Our target is a DRBM domain-containing protein from the Polyporales, an order of fungi, and the sequence here may be just one of its domains. The site spans two helices, neighboring strands and the C-terminal tail.

Target sequence: MSLNDGTVALNNLLQQKNQLTLLSWEESRSGPHHAPLWTSICKINGQEIARGTGAAKYLARDMAAKAAHEYLTQAAAGQ

Starting antibody Fv: VH: QVQLVESGGGLVKPGGSLRLSCVSSGFNIDVSLMSWVRQAPGGGLEWVANILFLLQVRYYVDSVKGRFTSSRDNTKNSLFLQLNSLRAEDTGIYYCTRTFPNEENWGQGTLVTVSS VL: DVVLTQSPLSLPVILGQPASISCRSSQSLLHSNGNTYLNWFQQRPGQSPRRLIYKVSNRDSGVPERFSGSGSGTDFTLEISRVEAEDVGIYYCMQSVQKPKTFGQGTKVEIK

In silico complex, binder last:
């Protein structure tokens, strides 16, 4: 099982503020069954804030979670 | 379609107060990185406030700390900036902005003039 | 505060020719997460500022390909490959790595 650093970071950030229940995911798969392309959309309170792609669902989700974490931490004036 | 419309600017004397409004649509202000940016008559731009209501972040540049305060009304998807103890150096066009990873939206601005 | 120094401050250009604007930062804009948070804005006459470039070299949605950004650390460049009449205005660099976010002083681009 690979480590999902982006997903952990995002969950921790939202949990710190008791906002984790607002997090949701919209995921889809495309391409041939032996070489799929996954897309994961990270939503907070129903609004997309980031997305990611990858060969497996957890990779797409981790990419989206890293982007979401970066976006939310930018609120701290450049972070 | 994302829209931001500022209002509430005007002419005031030093020491006066104004309340700026930013009425927004097409996105949720609570989960968005919102800012107030002002532009001095000479063209210089200054980020005055950075706000993310979701995470309870409200940052103000030192020159306005204690004088400016942000708030919101989620039922109207509106952001507010209360300007107190205004000084001549606060004169400028005040913009409301929303920052997203590959998109940034700005309103048309509202003019604040502080003059005796 | 991080100080951004733009050069030149006034840039007369010829339509169809390239143009280049420099931005130098008083300290590195590299964040510990590996990203460099240097942005470029355009303000056309009578309009609000518009972000063109984020994280050094990424164009915002709808920004023409003639705009490109480059640089690292403390030295950054905005290039317009072929200037068009609509490119007249003031261009600003902006850093978002340190509080407060800060702008350069601006570069006025005008047709010669």
């Amino acid at each position: 099982m690979s480590l999902n650093d982006g997903t952990v970071a995002l969950n921790n950030l939202l949990q710190q503020k008791n906002q984790l229940t607002l997090l949701s995911w919209e995921e889809s798969r495309s391409g041939p069954h032996h070489a799929p392309l996954w897309t994961s959309i990270c939503k907070i309170n129903g609004q997309e804030i980031a997305r990611g792609t990858g060969a497996a669902k957890y990779l797409a989700r981790d990419m989206a979670a890293k982007a979401a974490h970066e976006y939310l931490t930018q609120a701290a004036a450049g972070q | 379609q994302v829209q931001l419309v500022e209002s509430g600017g005007g002419l005031v004397k030093p020491g006066g107060s104004l309340r700026l409004s930013c009425v927004s649509s097409g996105f949720n202000i609570d989960v968005s990185l919102m800012s107030w940016v002002r532009q001095a008559p000479g063209g210089g731009l200054e980020w005055v406030a950075n706000i993310l209501f979701l995470l309870q972040v409200r940052y103000y540049v030192d020159s306005v700390k204690g004088r400016f305060t942000s708030s919101r009304d989620n039922t109207k998807n509106s952001l507010f900036l209360q300007l107190n103890s205004l000084r001549a150096e606060d004169t400028g066009i005040y913009y409301c902005t929303r920052t997203f990873p590959n998109e940034e939206n700005w309103g048309q601005g509202t003019l604040v003039t502080v003059s005796s | 505060d991080v100080v951004l120094t733009q050069s030149p401050l006034s840039l007369p250009v010829i339509l169809g020719q390239p143009a280049s604007i420099s931005c130098r930062s008083s300290q590195s804009l590299l964040h510990s997460n590996g990203n460099t948070y240097l942005n470029w804005f355009q303000q056309r006459p009578g309009q609000s500022p518009r972000r063109l470039i984020y994280k050094v070299s990424n164009r915002d949605s709808g920004v023409p390909e003639r705009f490109s950004g480059s640089g690292s650390g403390t030295d950054f460049t905005l290039e317009i490959s072929r200037v068009e009449a609509e490119d007249v205005g003031i261009y600003y660099c902006m850093q978002s790595v340190q509080k407060p976010k800060t702008f350069g002083q601006g570069t006025k681009v005008e047709i010669k």

Every structure and outcome we discuss is a computational estimate, and none has been measured. Numbering is sequential along each chain. Binder residues are marked VH or VL, and unmarked residues belong to the target. Each design is built on the best so far, which we call the template.

## Design 1: VH 28 and 52

We begin with VH Asn28→Asp and VH Leu52→Thr. The asparagine makes a backbone hydrogen bond with Gln47, while the leucine packs against Leu72 and Ala75. Computed against the template, the pair is negative for binding. The bond survives, but threonine reaches only Ala75, and VH Leu55 loses Leu13. Reduced hydrophobic contact is a plausible cause.

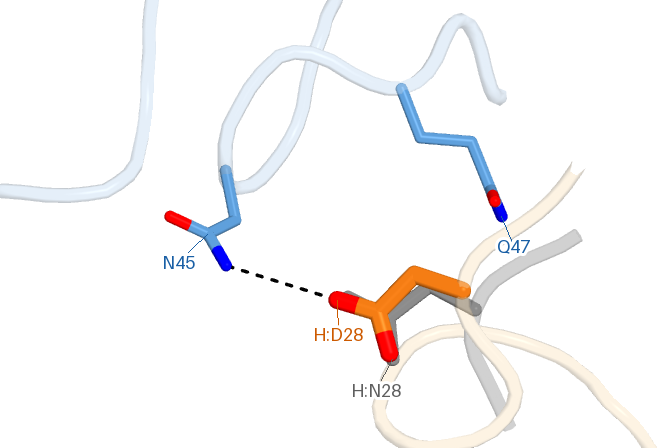
VH Asn28→Asp near Asn45 and Gln47, with the old side chain gray, the new one orange and target residues blue. Throughout, dashed lines are the polar contacts of just the one model drawn; a bond that most other predictions lack is treated as absent in the text.

## Design 2: VH 28 and VL 96

Next come VH Asn28→Ser, at that same Gln47 contact, and VL Ser96→Asn, where serine grazes Gln74, Gly78 and Gln79. Modeling suggests that the binder retains its affinity. The backbone bond persists, presumably needing no particular side chain, and VL Asn96 stays peripheral.

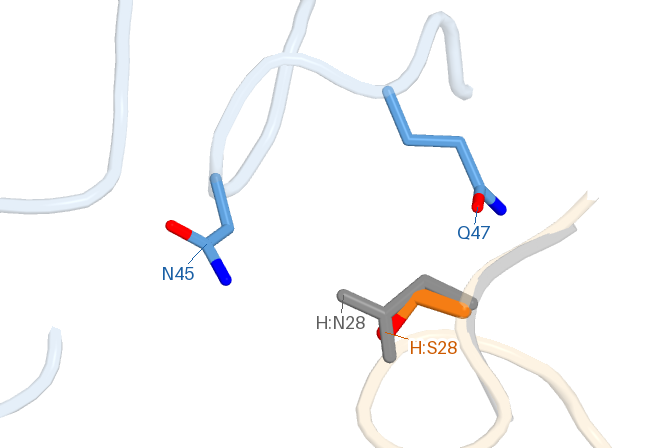
VH Asn28→Ser near Asn45 and Gln47.

## Design 3: VL 35 and 101

VL Asn35→Asp alters a hydrogen-bond partner of Glu70, while VL Lys101→Val replaces a residue with no lasting target contact. By prediction, this design may well bind less avidly. Valine also stays clear of the target, but aspartate puts a negative charge beside Glu70, so repulsion is the likely cost.

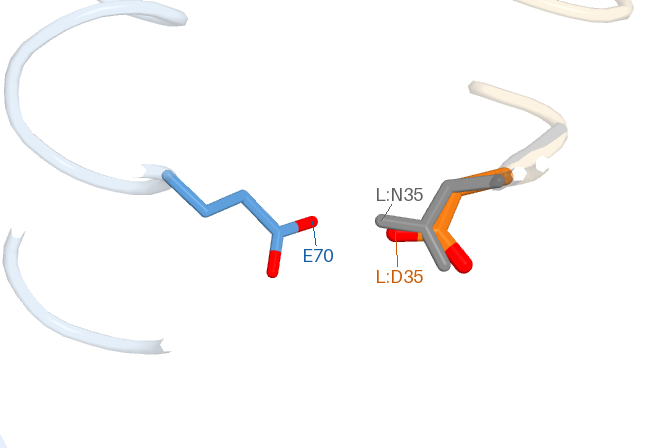
VL Asn35→Asp beside Glu70.

## Design 4: VL 35 and 37

Now we take VL Asn35→Thr and VL Tyr37→Leu. Both original residues hydrogen-bond to Glu70, and the tyrosine also bonds to and packs against Gln74. Predicted affinity is seemingly about the same as the template's. Both replacements only skim the target, suggesting that these bonds are dispensable and that design 3 suffers more from the added charge.

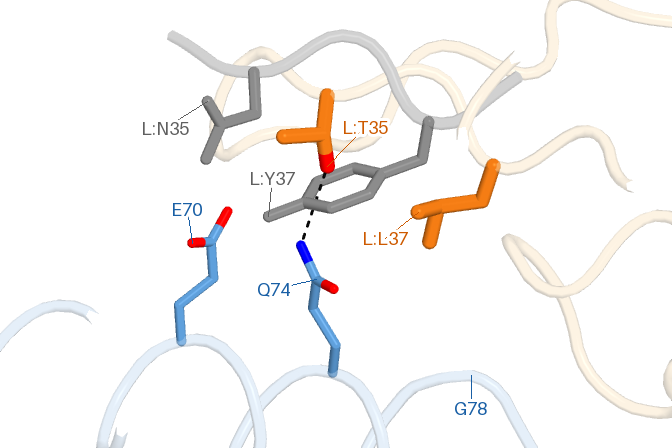
VL Tyr37→Leu and VL Asn35→Thr with Glu70, Gln74 and Gly78.

## Design 5: VH 54 and 55

VH Leu54→Lys and VH Leu55→Ile change neighbors in CDR-H2. The first leucine lies against Gln19, Ile44 and Leu72, the second against Leu13, Lys17 and Leu72. The computed outcome is strongly negative for binding, and no reliable binding mode emerges. Burying a charge in this largely hydrophobic patch could be costly, though isoleucine's branching may also matter.

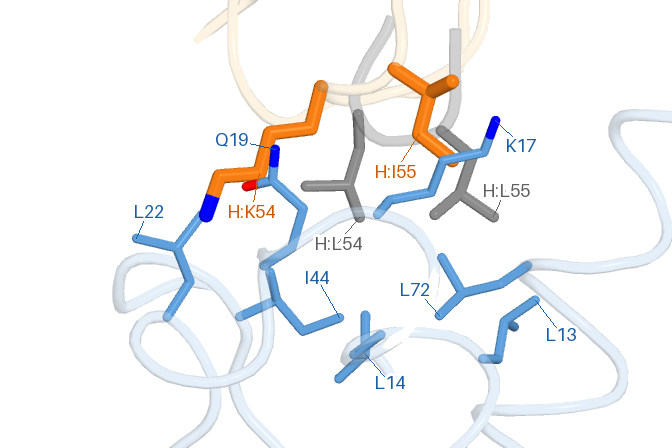
VH Leu54→Lys and VH Leu55→Ile, laid onto the template's pose, near Leu13, Gln19, Ile44 and Leu72.

## Design 6: VH 55 and VL 37

VH Leu55→Arg revisits the leucine beside Leu13, Lys17 and Leu72, and VL Tyr37→Ser removes the ring at Glu70 and Gln74. In the model, affinity is roughly retained. Arginine keeps Leu13 and Lys17 and hydrogen-bonds to Gln19, its long stem perhaps standing in for leucine. Serine loses touch with the target, and even the salt bridge from VL Lys55 to Glu70 goes.

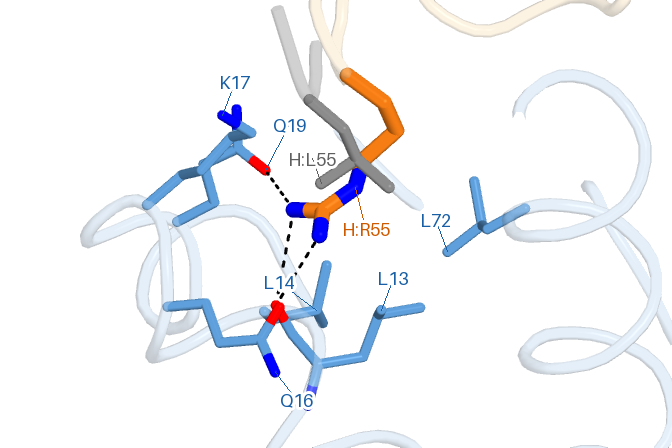
VH Leu55→Arg near Leu13, Lys17, Gln19 and Leu72.

## Design 7: VH 54 and 56

Here VH Leu54→Pro changes the contact with Gln19, Ile44 and Leu72, and VH Gln56→Asn shortens a residue that brushes Lys17. We expect this design to bind far less avidly. It cannot be placed with confidence, possibly because proline restricts the backbone and distorts the loop.

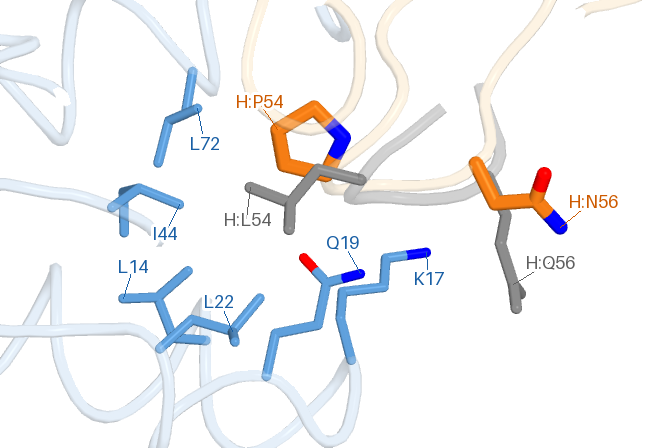
VH Leu54→Pro and VH Gln56→Asn near Lys17, Gln19, Ile44 and Leu72.

## Design 8: VH 55 and VL 97

We pair VH Leu55→Glu, again facing Leu13, Lys17 and Leu72, with VL Val97→Leu, at the fringe of Gly78 and Gln79. Modeled affinity appears far lower, with no convincing complex. Lys17 might seem an inviting partner, but glutamate's shorter stem may bring its charge against the leucines, where arginine can reach past them. The VL substitution could also contribute.

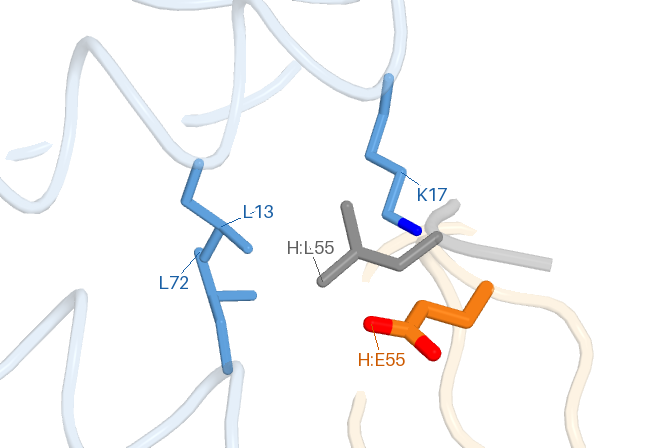
VH Leu55→Glu among Leu13, Lys17 and Leu72.

## Design 9: VH 27 and 54

VH Phe27→Leu replaces a ring that scarcely meets Gln47, and VH Leu54→Pro returns to the patch around Ile44 and Leu72. Against the template, the calculation is strongly negative for binding. Again there is no dependable placement. Proline has now fared badly with two different partners, making it the likelier cause.

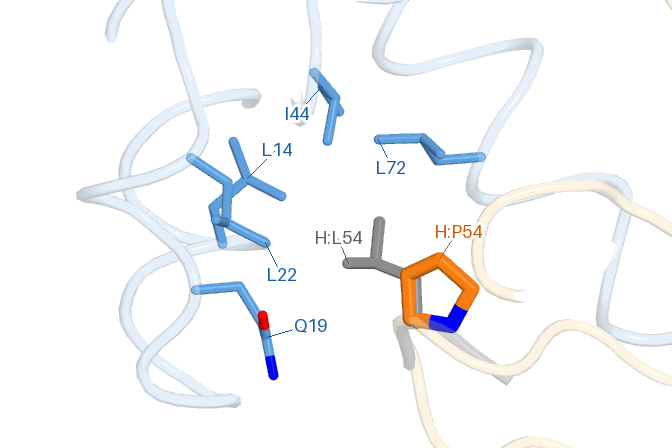
VH Leu54→Pro, laid onto the template's pose, near Gln19, Ile44 and Leu72.

## Design 10: VH 31 and VL 37

In VH Val31→Asn, the outgoing valine rests on Ile44 and Gln47. With it comes VL Tyr37→Asn, at Glu70 and Gln74. Modeling suggests a large loss of affinity and leaves the complex uncertain. Since the tyrosine has been expendable before, suspicion falls on the polar amide facing Ile44.

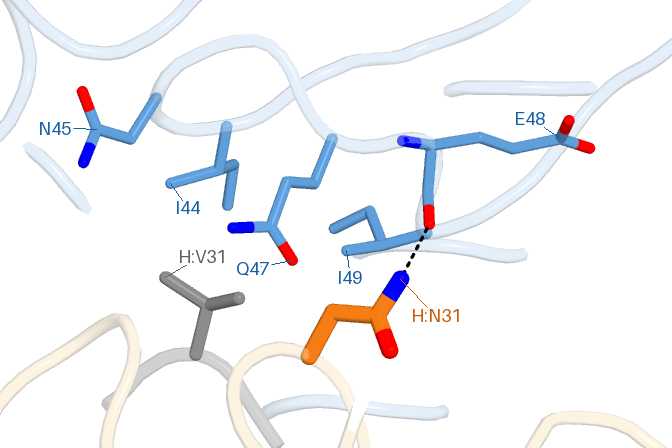
VH Val31→Asn near Ile44, Gln47 and Ile49.

## Design 11: VH 52 and VL 37

VH Leu52→Phe enlarges the side chain on Leu72 and Ala75, while VL Tyr37→Val shrinks the one at Glu70 and Gln74. The prediction is that this design may well bind much as before. Phenylalanine keeps both contacts and adds Tyr71, but valine makes no stable contact, and the VH leucines at 54 and 55 lose Ile44 and Leu13, respectively. Gains and losses may cancel.

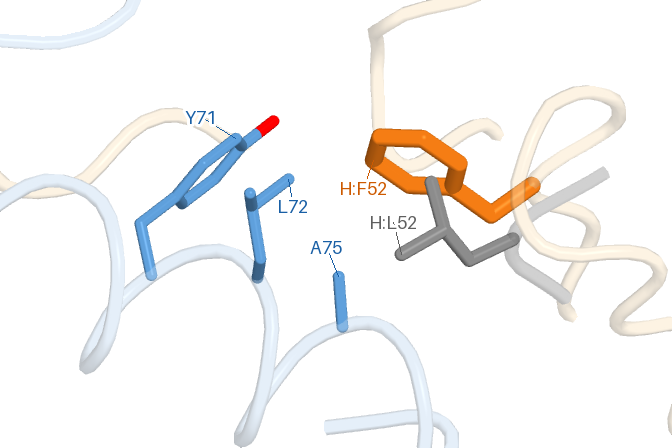
VH Leu52→Phe with Tyr71, Leu72 and Ala75.

## Design 12: VH 31 and VL 96

VH Val31→Met lengthens the residue on Ile44 and Gln47, and VL Ser96→Asp adds a charge at the edge of Gln74 and the tail. Computed affinity seems essentially unchanged. Methionine extends to Ile49, and the two new residues make backbone bonds with Tyr71 and Gln74, respectively, although other contacts lapse. The contrast with asparagine suggests that VH 31 needs hydrophobic character.

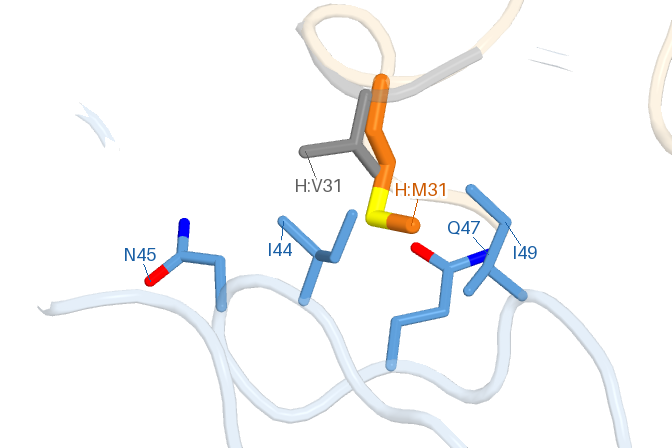
VH Val31→Met near Ile44, Gln47 and Ile49.

## Design 13: VH 32 and 54

Consider VH Ser32→Asp and VH Leu54→Val. The serine hydrogen-bonds to Gln47, and the leucine covers Gln19, Ile44 and Leu72. The computed result is positive for binding, so this becomes our template. Aspartate bonds to both Gln47 and Tyr71, while valine keeps only Gln19. The backbone bond to Tyr71 passes from VH Leu33 to VH Val31. These polar links may outweigh the lost packing, but we cannot credit either substitution alone.

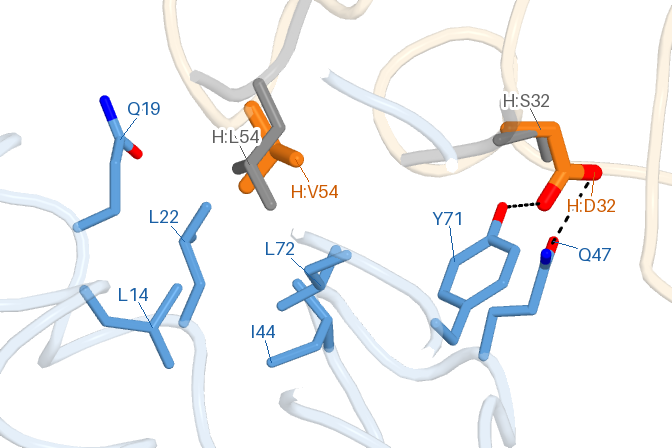
VH Leu54→Val and VH Ser32→Asp with Gln19, Ile44, Gln47, Tyr71 and Leu72.

## Design 14: VH 54 and 99

On the new template, VH Val54→Ile adds a carbon beside Gln19, and VH Thr99→Asp changes a residue only lightly touching Tyr71. Modeling indicates a steep drop in affinity, without a trustworthy binding mode. Isoleucine resembles both leucine and valine, so the new charge in CDR-H3 is the more natural suspect, though that remains untested.

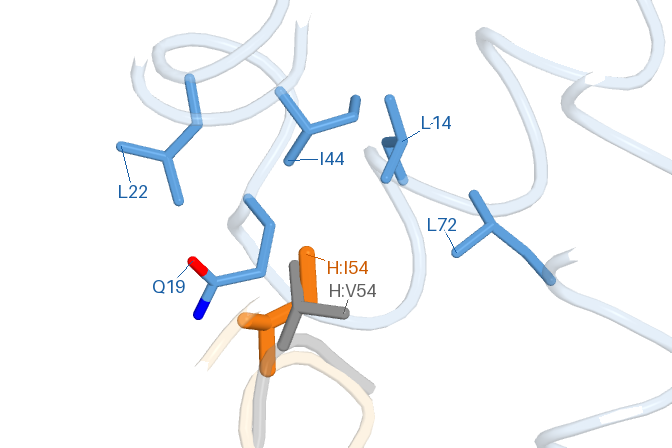
VH Val54→Ile near Gln19, Ile44 and Leu72.

## Design 15: VH 54 and VL 31

VH Val54→Phe puts a ring beside Gln19, and VL His31→Leu replaces a hydrogen-bond partner of Gln79. This design is expected to bind much less avidly. Yet phenylalanine packs widely, against Leu14, Gln19, Leu22, Ile44 and Leu72. Meanwhile the histidine's bond is gone, as are those from VH Val31 and VH Asp32 to Tyr71. The bulky ring may shift the binder, or the histidine may be missed.

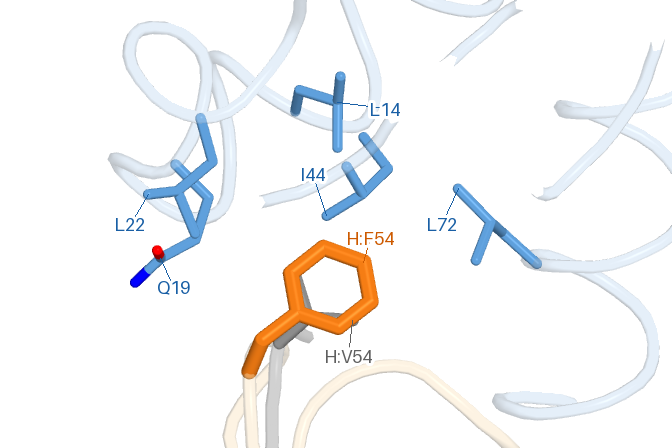
VH Val54→Phe among Leu14, Gln19, Leu22, Ile44 and Leu72.

## Design 16: VH 33 and 52

VH Leu33→Phe and VH Leu52→Asn change two leucines that meet Ala75, the first also touching Gly78 and the second Ala76. Predicted affinity appears far below the template's, and no clear complex forms in the model. The ring may crowd the helix, while asparagine, like threonine earlier, probably suits its nonpolar surface poorly.

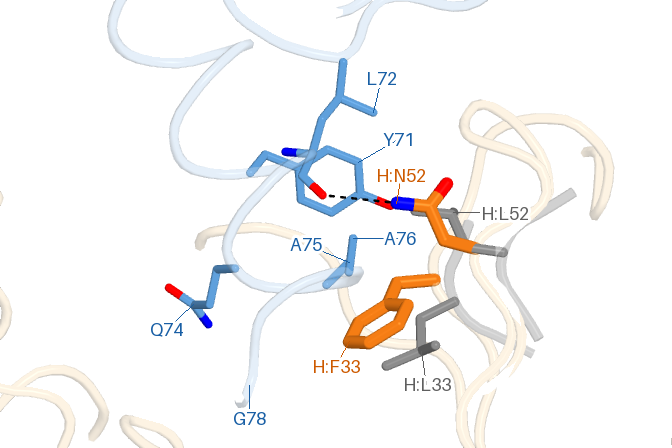
VH Leu33→Phe and VH Leu52→Asn near Ala75, Ala76 and Gly78.

## Design 17: VH 28 and 101

We turn to VH Asn28→Leu and VH Pro101→Leu. The asparagine now hydrogen-bonds with Asn45 and Gln47, and the proline packs against Tyr71. Computed against the template, the pair is positive for binding, and we keep it. VH Leu28 makes little contact, but VH Asp30 picks up Asn45, and VH Val31 adds Gln47 and Ile49. VH Leu101 stays on Tyr71, while VH Asp32 loses its bond there. The loops may settle better, though the contacts do not reveal which substitution helps.

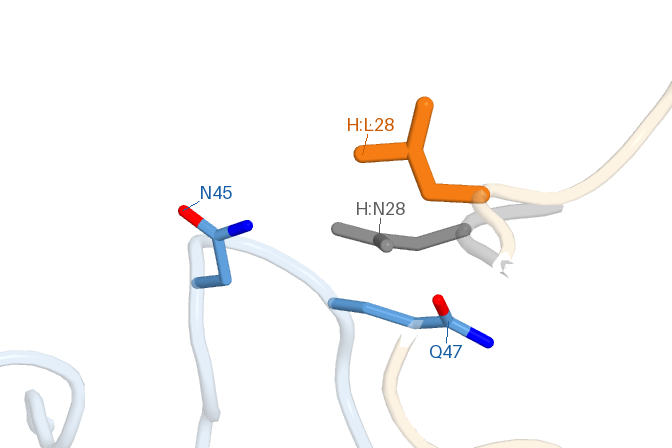
VH Asn28→Leu near Asn45 and Gln47.

## What this target wants

Design 17 is the best overall, with a confidently modeled interface and predicted binding far better than at the start. It carries VH Asn28→Leu, VH Ser32→Asp, VH Leu54→Val and VH Pro101→Leu.

Final sequence: VH: QVQLVESGGGLVKPGGSLRLSCVSSGFLIDVDLMSWVRQAPGGGLEWVANILFVLQVRYYVDSVKGRFTSSRDNTKNSLFLQLNSLRAEDTGIYYCTRTFLNEENWGQGTLVTVSS VL: DVVLTQSPLSLPVILGQPASISCRSSQSLLHSNGNTYLNWFQQRPGQSPRRLIYKVSNRDSGVPERFSGSGSGTDFTLEISRVEAEDVGIYYCMQSVQKPKTFGQGTKVEIK

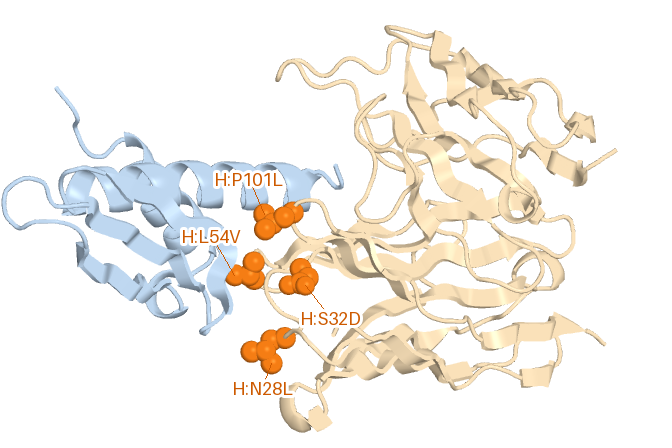
The final complex, with the target pale blue, the binder pale orange and side chains that differ from the start as orange spheres.

The predictions favor a hydrophobic center supplied by VH: Val31 on Ile44 and Ile49, Phe100 and Leu101 on Tyr71, and Leu52 and Val57 on the helix around Ala76. Leucine or valine suits VH 54, and VH 55 takes a side chain with a long enough nonpolar stretch to cover Leu13.

Around that center, they favor hydrogen-bonding groups, with VH Asp30 at Asn45, VH Asp32 at Gln47 and VL His31 at Gln79. VL 37 and VL 96 appear tolerant, at least on the starting template.

Although paired substitutions leave individual blame uncertain, the predictions argue against a negative charge beside Glu70 or at VH 55 or VH 99, small polar residues at VH 31 or VH 52, and proline, lysine or a bulky ring at VH 54.